Biochemist: An arginine on one of the target's helices sits against a serine, an aspartate and phenylalanines from our 92-residue minibinder. The target is a cytidylate kinase-like family protein from Agathobacter rectalis, possibly just one domain.

Target: MLRIYIYAPYEERVKNCVNDFNMDEIEARKMIKAVDEARDHYHMHYAGFLPNDQRFKEIMIDSSMFGTEGTADYLVDAVKRRFGLE

Starting binder: MKKKSKKTSLLIRFIKQAIKILVRAANFSSNGEIVIKEGPTSSSVKFFLKVIFFFFAFDFSFMKKNGKGEEKLEEIFEELEELEEQFEELEE

Computed backbone of the complex, before any changes:
């Protein structure tokens, strides 16, 4: 079993919404908080723990460190090593 | 030996594409979670795609309600649907 949590810092997500999706910054901040709260509530209701709970994750990674492609490459390598693949 | 290597490579390729979609969702509005129970098998890839689809549909519904970013979310949603269709075709 391999459980992975992918996140990005709040301020990076705000910048991405403004720059990539042409959102107003104030609206982007409101949306990100509302979505995070809704997902936390949903996850707590059905699973009984928050998505970022360390007890239930083997890998937690900040996707802003390597970007989209780099994060994907890193996680693919982790899957290969976890299950003994080449 | 070659058949196992090709199927594993296809499953890993699908997992990589699904991770890329999930990372874009995490960079935009939310966090992504991946659970791989038994390694890169057809059932684990199907489960992974369904989890991504569920969370992404949630983000899309929320963005549509607020009227922002809908076009970009639709692009990502279409990529997810295409990936799911490609995977279903390869299972035949």
């Amino acid at each position: 079993m391999l459980r992975i949590y992918i996140y990005a810092p709040y301020e990076e997500r705000v910048k991405n919404c403004v720059n990539d999706f042409n959102m107003d910054e104030i609206e982007a901040r409101k949306m990100i908080k509302a979505v995070d709260e809704a997902r936390d509530h949903y996850h707590m209701h059905y699973a009984g723990f928050l998505p970022n709970d360390q007890r239930f994750k083997e890998i937690m990674i900040d996707s802003s460190m390597f970007g989209t492609e780099g994060t994907a490459d890193y996680l693919v390598d982790a899957v290969k090593r976890r299950f003994g693949l080449e | 030996m070659k058949k196992k290597s090709k199927k594993t490579s296809l499953l890993i390729r699908f997992i990589k594409q699904a991770i890329k979609i999930l990372v874009r969702a995490a960079n935009f509005s939310s966090n992504g979670e991946i659970v791989i129970k038994e390694g890169p098998t057809s059932s684990s890839v199907k489960f992974f795609l369904k989890v991504i689809f569920f969370f992404f549909a949630f983000d899309f519904s929320f963005m549509k309600k607020n009227g922002k970013g809908e076009e970009k979310l639709e692009e990502i949603f279409e990529e997810l649907e295409e990936l799911e269709e490609q995977f279903e075709e390869l299972e035949e």

Structural biologist: That arginine is target R39. Every structure and binding outcome we discuss is a computed prediction, not a measurement. Each design is compared with the reference, the best binder so far.

Biochemist: On the binder's first helix, K16 forms salt bridges with target E69 and D73, and V23 touches target I6, T68 and T71. Binder loop residue G32 pairs with target I6's backbone. Any predicted binding penalty from K16R, V23I and G32P?

Structural biologist: None; it's a predicted bonus, and this becomes the reference. Arginine keeps the bridges, isoleucine also reaches target A72, and proline lies against I6 with the pairing intact. Fuller packing may help, though no substitution can claim sole credit.

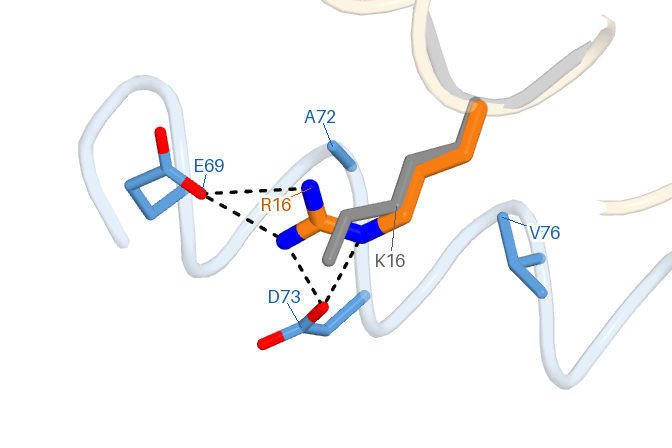
K16R beside target E69, A72, D73 and V76, with the old side chain gray, the new one orange and target residues blue. In every panel, a dashed line is a polar contact in that particular model; the description keeps to bonds found in a majority of the models.

Biochemist: Binder E38 grazes target F83, while second-helix F54 and F55 rest on target Y42 and R39. With E38Q, F54R and F55E, does the modelled binder become less sticky?

Structural biologist: No, it is predicted to be about equally sticky, so the reference stays. Glutamine still only grazes F83, and arginine has no lasting contact. Glutamate forms a salt bridge with R39 while binder F58 takes up Y42, perhaps offsetting the lost rings.

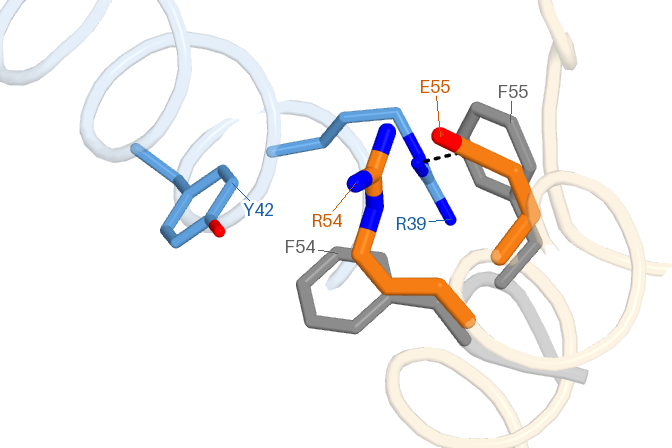
F55E and F54R with target R39 and Y42.

Biochemist: Binder I19 touches target A72 and L75, strand residue I36 meets target V79 and F83, and E38 skims F83. Are I19T, I36L and E38D likely to strengthen predicted binding?

Structural biologist: No, they are probably neutral, and are not kept. Threonine loses L75, but leucine preserves isoleucine's contacts and aspartate stays peripheral, so the interface changes little.

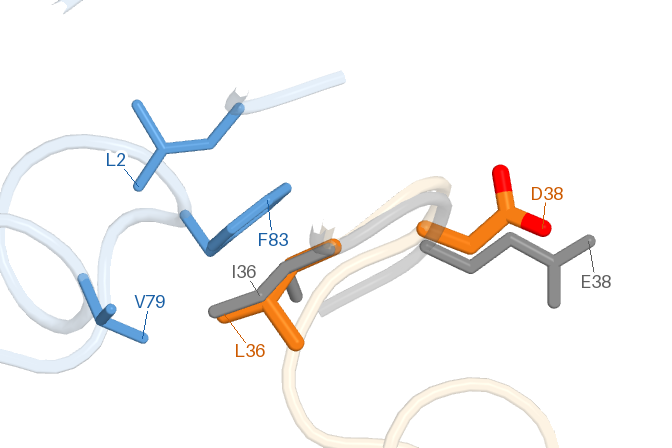
I36L and E38D with target L2, V79 and F83.

Biochemist: Besides I19 on target A72 and L75, the binder has loop residue N31 hydrogen-bonding to target Y5, and strand residue I34 against target I6. Any predicted penalty from I19E, N31I and I34Y?

Structural biologist: Yes, a predicted penalty, so we drop them. Tyrosine adds packing on target I4, but isoleucine leaves Y5 for I6, and glutamate touches only L75. A charge beside leucine and a lost polar contact are both plausible costs.

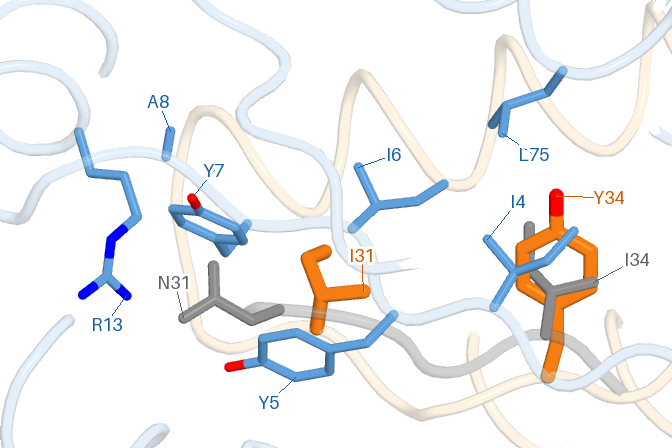
N31I and I34Y with target I4, Y5, I6 and Y7.

Biochemist: Binder A26 touches target I6, N27 hydrogen-bonds to target N16 and S63, I36 meets target V79 and F83, and G39 scarcely reaches F83. Is the A26Q, N27W, I36L and G39F variant less sticky in the model?

Structural biologist: No, it is predicted to be stickier and becomes the reference. Glutamine adds target Y7, tryptophan covers target N16, D20 and F21, and both make backbone hydrogen bonds with target R13. Leucine keeps the old contacts, while phenylalanine spreads over V79, F83 and L85. Covering that hydrophobic patch may contribute.

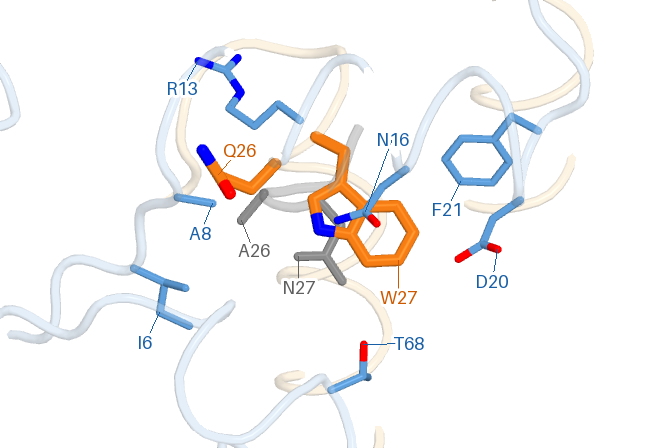
N27W and A26Q with target I6, R13, N16, D20 and F21.

Biochemist: Binder W27 now covers target N16, D20 and F21, K68 brushes target M31, and third-helix K72 touches F21. Are W27S, K68Y and K72I expected to strengthen binding?

Structural biologist: Yes, the prediction is stronger binding, and we carry them forward. Serine hydrogen-bonds to N16, tyrosine settles on M31, and isoleucine offers F21 a nonpolar partner. Binder Q26 gains hydrogen bonds to target S63 and I6's backbone, perhaps because the smaller neighbor lets the loop reseat.

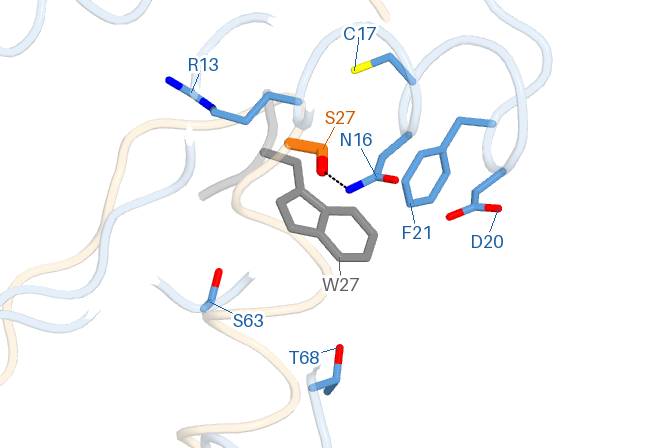
W27S with target R13, N16, D20 and F21.

Biochemist: Binder K20 pairs with target E69. Second-helix F55 touches target R39, F62 touches target A34, V35 and A38, and M63 touches target M31 and V35. Any computed penalty from K20R, F55L, F62W and M63L?

Structural biologist: None predicted, and no bonus either, so the reference stands. The salt bridge and most packing persist, although leucine at 55 loses a backbone hydrogen bond with R39. Similar chemistry seems to do a similar job.

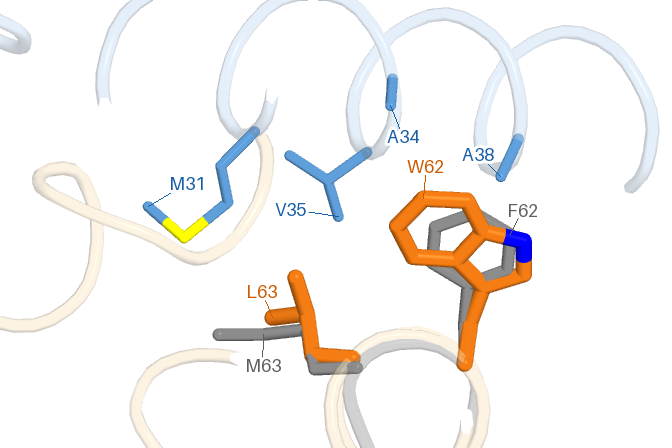
F62W and M63L with target M31, A34, V35 and A38.

Biochemist: Binder N31 hydrogen-bonds to target Y5, strand residue E33 engages target H43 and K57, and F39 covers target V79, F83 and L85. Do N31Y, E33V and F39W make the model less sticky?

Structural biologist: Yes, far less sticky by prediction, so they go. Tyrosine leaves Y5 for H43, valine can form neither glutamate's hydrogen bond nor its salt bridge, and tryptophan loses V79. Any of these could contribute.

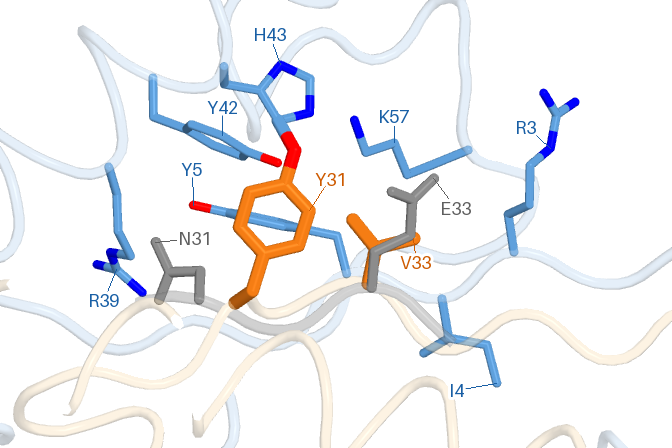
N31Y and E33V with target Y5, H43 and K57, the old binder laid onto the new pose.

Biochemist: Binder S30 and F55 touch target R39, D59 forms a salt bridge with it, and I34 lies on target I4. Are S30P, I34L, F55D and D59N likely to strengthen modelled binding?

Structural biologist: No, they probably weaken it greatly, and the reference holds. Proline still touches R39 and leucine keeps I4, but the new aspartate finds no stable partner and asparagine cannot keep the bridge. Stripping R39 of both ring and counter-charge is a plausible cause.

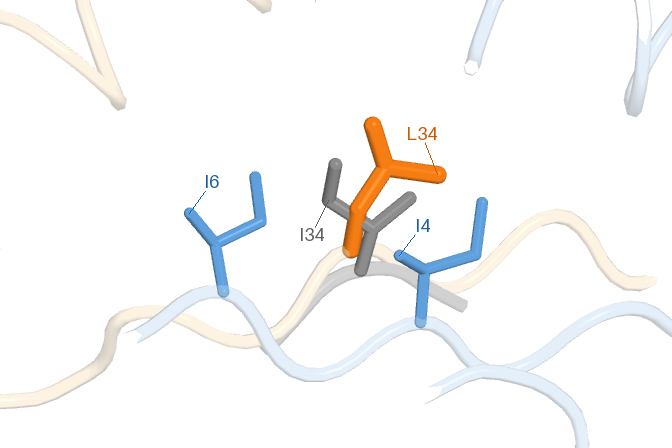
I34L with target I4 and I6.

Biochemist: Binder E33 hydrogen-bonds to target H43 and forms a salt bridge with target K57. Any predicted penalty from E33K alone?

Structural biologist: Yes, a large predicted penalty, so glutamate stays. Lysine hardly reaches either partner. Reversing the charge removes both interactions and presumably invites repulsion from K57.

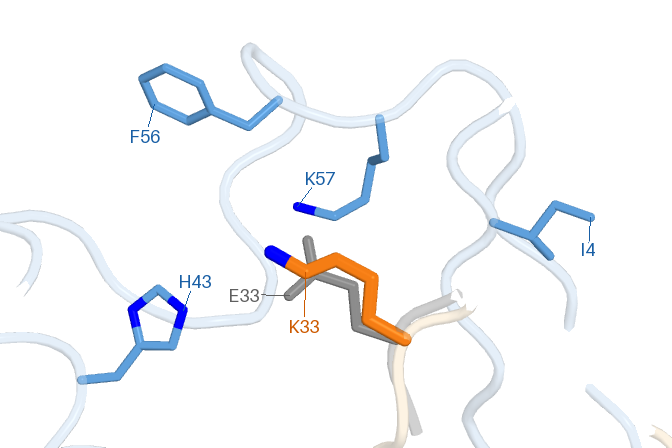
E33K with target I4, H43 and K57.

Biochemist: Binder I23 sits on target I6, T68 and T71, L36 on target V79 and F83, and F55 on target R39. With I23L, L36R and F55R, is the binder predicted to become less sticky?

Structural biologist: Yes, much less sticky in the model, so we discard them. Leucine keeps its partners and adds target A72. However, arginine at 36 loses V79, and arginine at 55 puts a like charge beside R39, making those the likelier culprits.

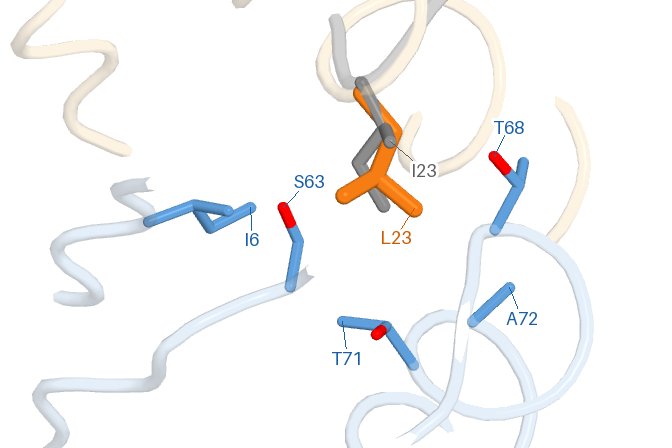
I23L with target I6, T68, T71 and A72.

Biochemist: Binder S27 hydrogen-bonds to target N16, F39 covers target V79, F83 and L85, and F58 spans target A38, R39 and Y42. Are S27Y, F39Y and F58V expected to strengthen binding?

Structural biologist: No, they are expected to weaken it sharply, and are dropped. Tyrosine at 27 reaches target F21 and T68, but tyrosine at 39 retains only L85, and valine only Y42. Binder P32 also loses its pairing with target I6. The losses apparently outweigh the gains.

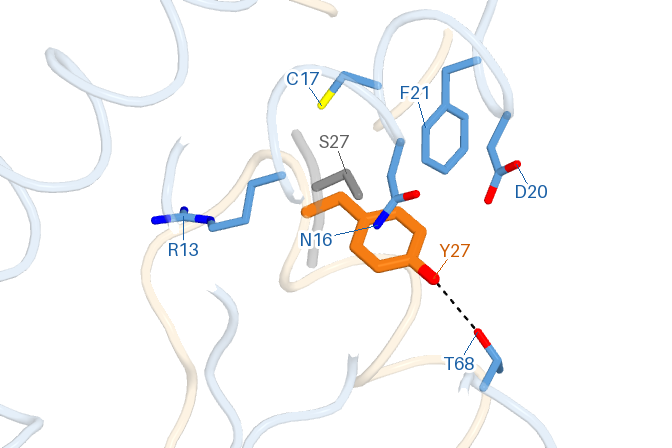
S27Y with target R13, N16, F21 and T68.

Biochemist: Binder loop residue G69 has no lasting contact with the target. Any computed penalty from G69N?

Structural biologist: None; it's a predicted bonus, giving a new reference. Asparagine also stays clear of the target, though binder S30 gains a hydrogen bond to target R39. The effect may be indirect; local contacts don't explain it.

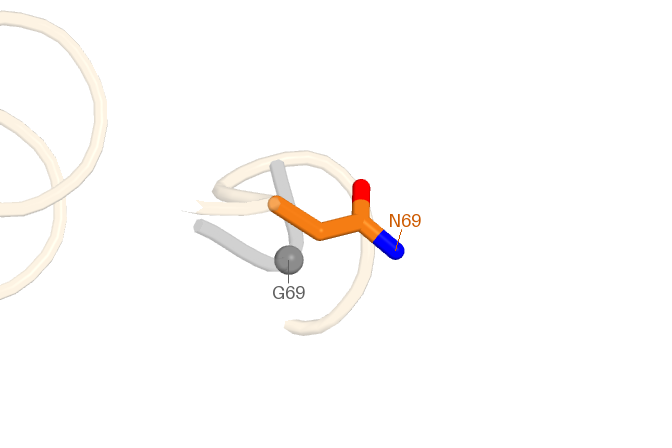
G69N, with no target residue near enough to draw.

Biochemist: Binder N31 hydrogen-bonds to target Y5 and lies against Y5 and Y7. Does N31H leave the modelled binder less sticky?

Structural biologist: Yes, far less sticky by prediction, so asparagine stays. Histidine touches Y5 and target P51 and makes a backbone hydrogen bond with target R39, but loses the Y5 bond. Binder Q26, S29 and S30 lose hydrogen bonds too, suggesting the ring unsettles the loop.

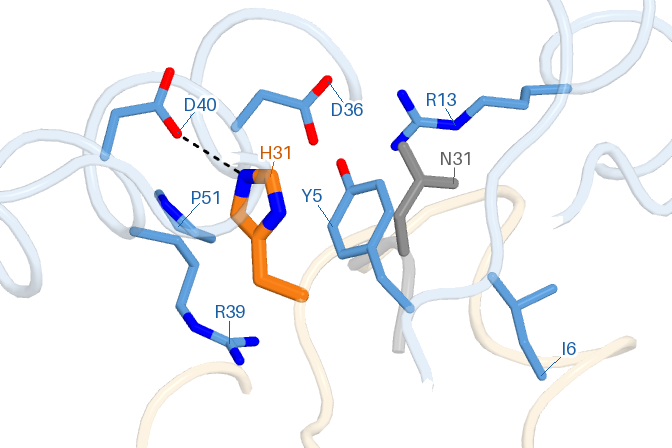
N31H with target Y5, R39 and P51.

Biochemist: Binder loop residue P40 rests on target L85. Is P40F likely to strengthen predicted binding?

Structural biologist: No, it probably weakens it severely, and we keep proline. The ring adds target F83, but binder E33, I34 and K37 lose packing. Proline may hold the neighboring strand in position.

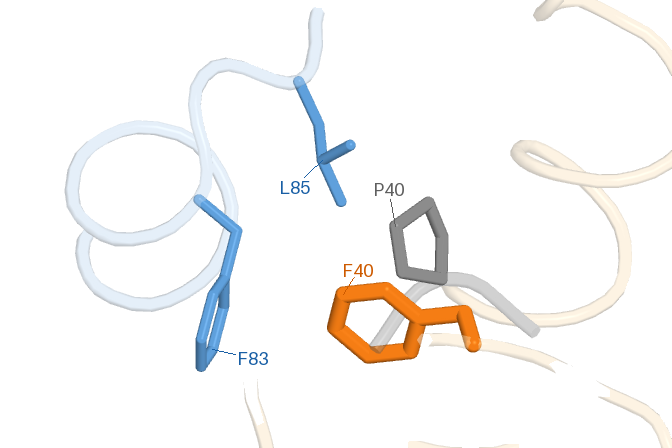
P40F with target F83 and L85.

Biochemist: Binder S29 makes a backbone hydrogen bond with target R13, E33 engages target H43 and K57, and V35 touches target M1 and R3. Any predicted penalty from S29M, E33A and V35Y?

Structural biologist: Yes, a heavy predicted penalty, so the reference is unchanged. Methionine loses R13, tyrosine keeps only R3, and alanine reaches neither H43 nor K57. That fits a need for glutamate at 33, without isolating it.

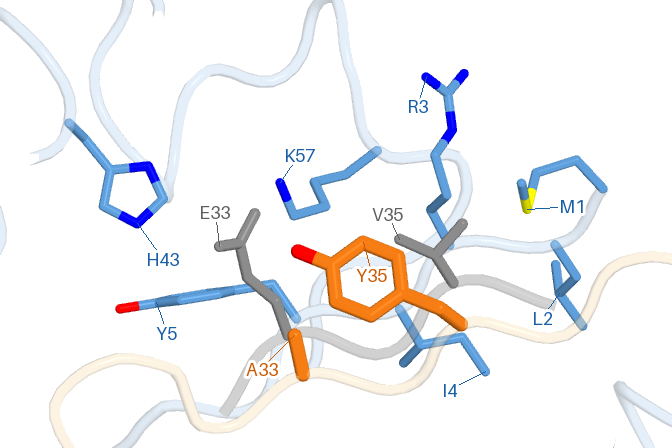
E33A and V35Y with target M1, R3, H43 and K57.

Biochemist: Binder Q26 hydrogen-bonds to target I6 and S63, S27 to target N16, and S29 to target R13, while L36 meets target V79 and F83. Is the Q26M, S27T, S29A and L36V variant less sticky in the model?

Structural biologist: Yes, it is predicted to be much less sticky, and is set aside. Alanine and valine preserve their positions' contacts, but methionine and threonine lose the bonds to I6, S63 and N16. Packing alone seems a poor replacement here.

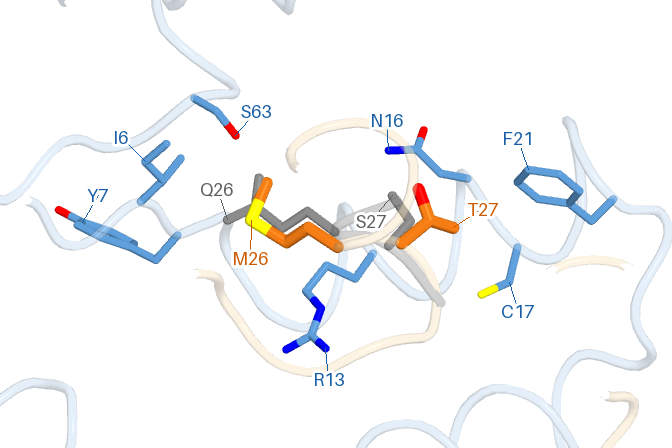
Q26M and S27T with target I6, R13, N16 and S63.

Biochemist: Binder I12 touches target K80, E38 has no lasting partner, and P40 rests on target L85. Are I12V, E38D and P40F expected to strengthen binding?

Structural biologist: No, the prediction is far weaker binding, so we drop them. Valine only grazes the target, aspartate hydrogen-bonds to target M1's backbone, and phenylalanine adds target V79 and F83. Since P40F alone also fares badly, it may account for the decline.

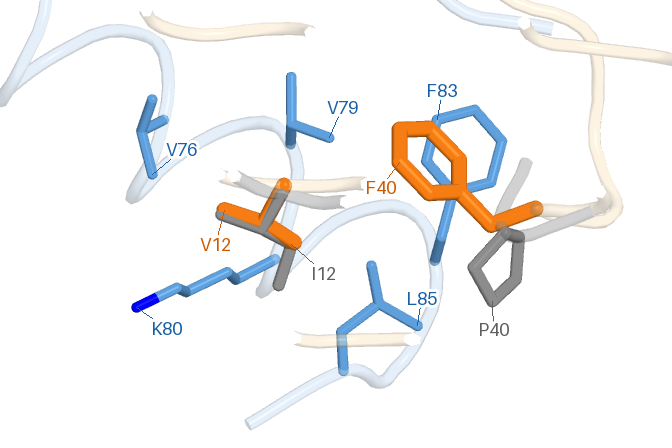
P40F and I12V with target V79, K80, F83 and L85.

Biochemist: Which design is best overall?

Structural biologist: The G69N reference, which also carries K16R, V23I, A26Q, N27S, G32P, I36L, G39F, K68Y and K72I. It is predicted to bind far better than the start, with a confidently modelled interface.

Final binder: MKKKSKKTSLLIRFIRQAIKILIRAQSFSSNPEIVLKEFPTSSSVKFFLKVIFFFFAFDFSFMKKNGYNEEILEEIFEELEELEEQFEELEE

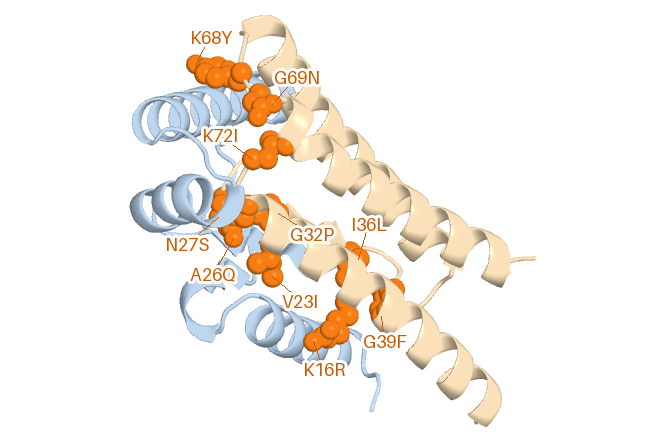
The final complex, target pale blue and binder pale orange, with side chains that differ from the start as orange spheres.

Biochemist: What does this target want from a binder?

Structural biologist: The predictions favor backbone pairing from binder P32, I34 and L36 to target I6, I4 and L2, supported by polar Q26, S27 and N31. They favor binder E33 facing target H43 and K57, positive charges at binder 16 and 20 facing target E69 and D73, and binder D59 with aromatic neighbors around target R39.

Nonpolar side chains suit binder 23, 36, 39, 58, 62 and 63, with L36 and F39 covering the target's V79 and F83 patch. Most of these preferences rest on grouped substitutions or on contacts alone. The clearest warnings, from single substitutions, are against lysine at binder 33, histidine at 31 and phenylalanine in place of P40.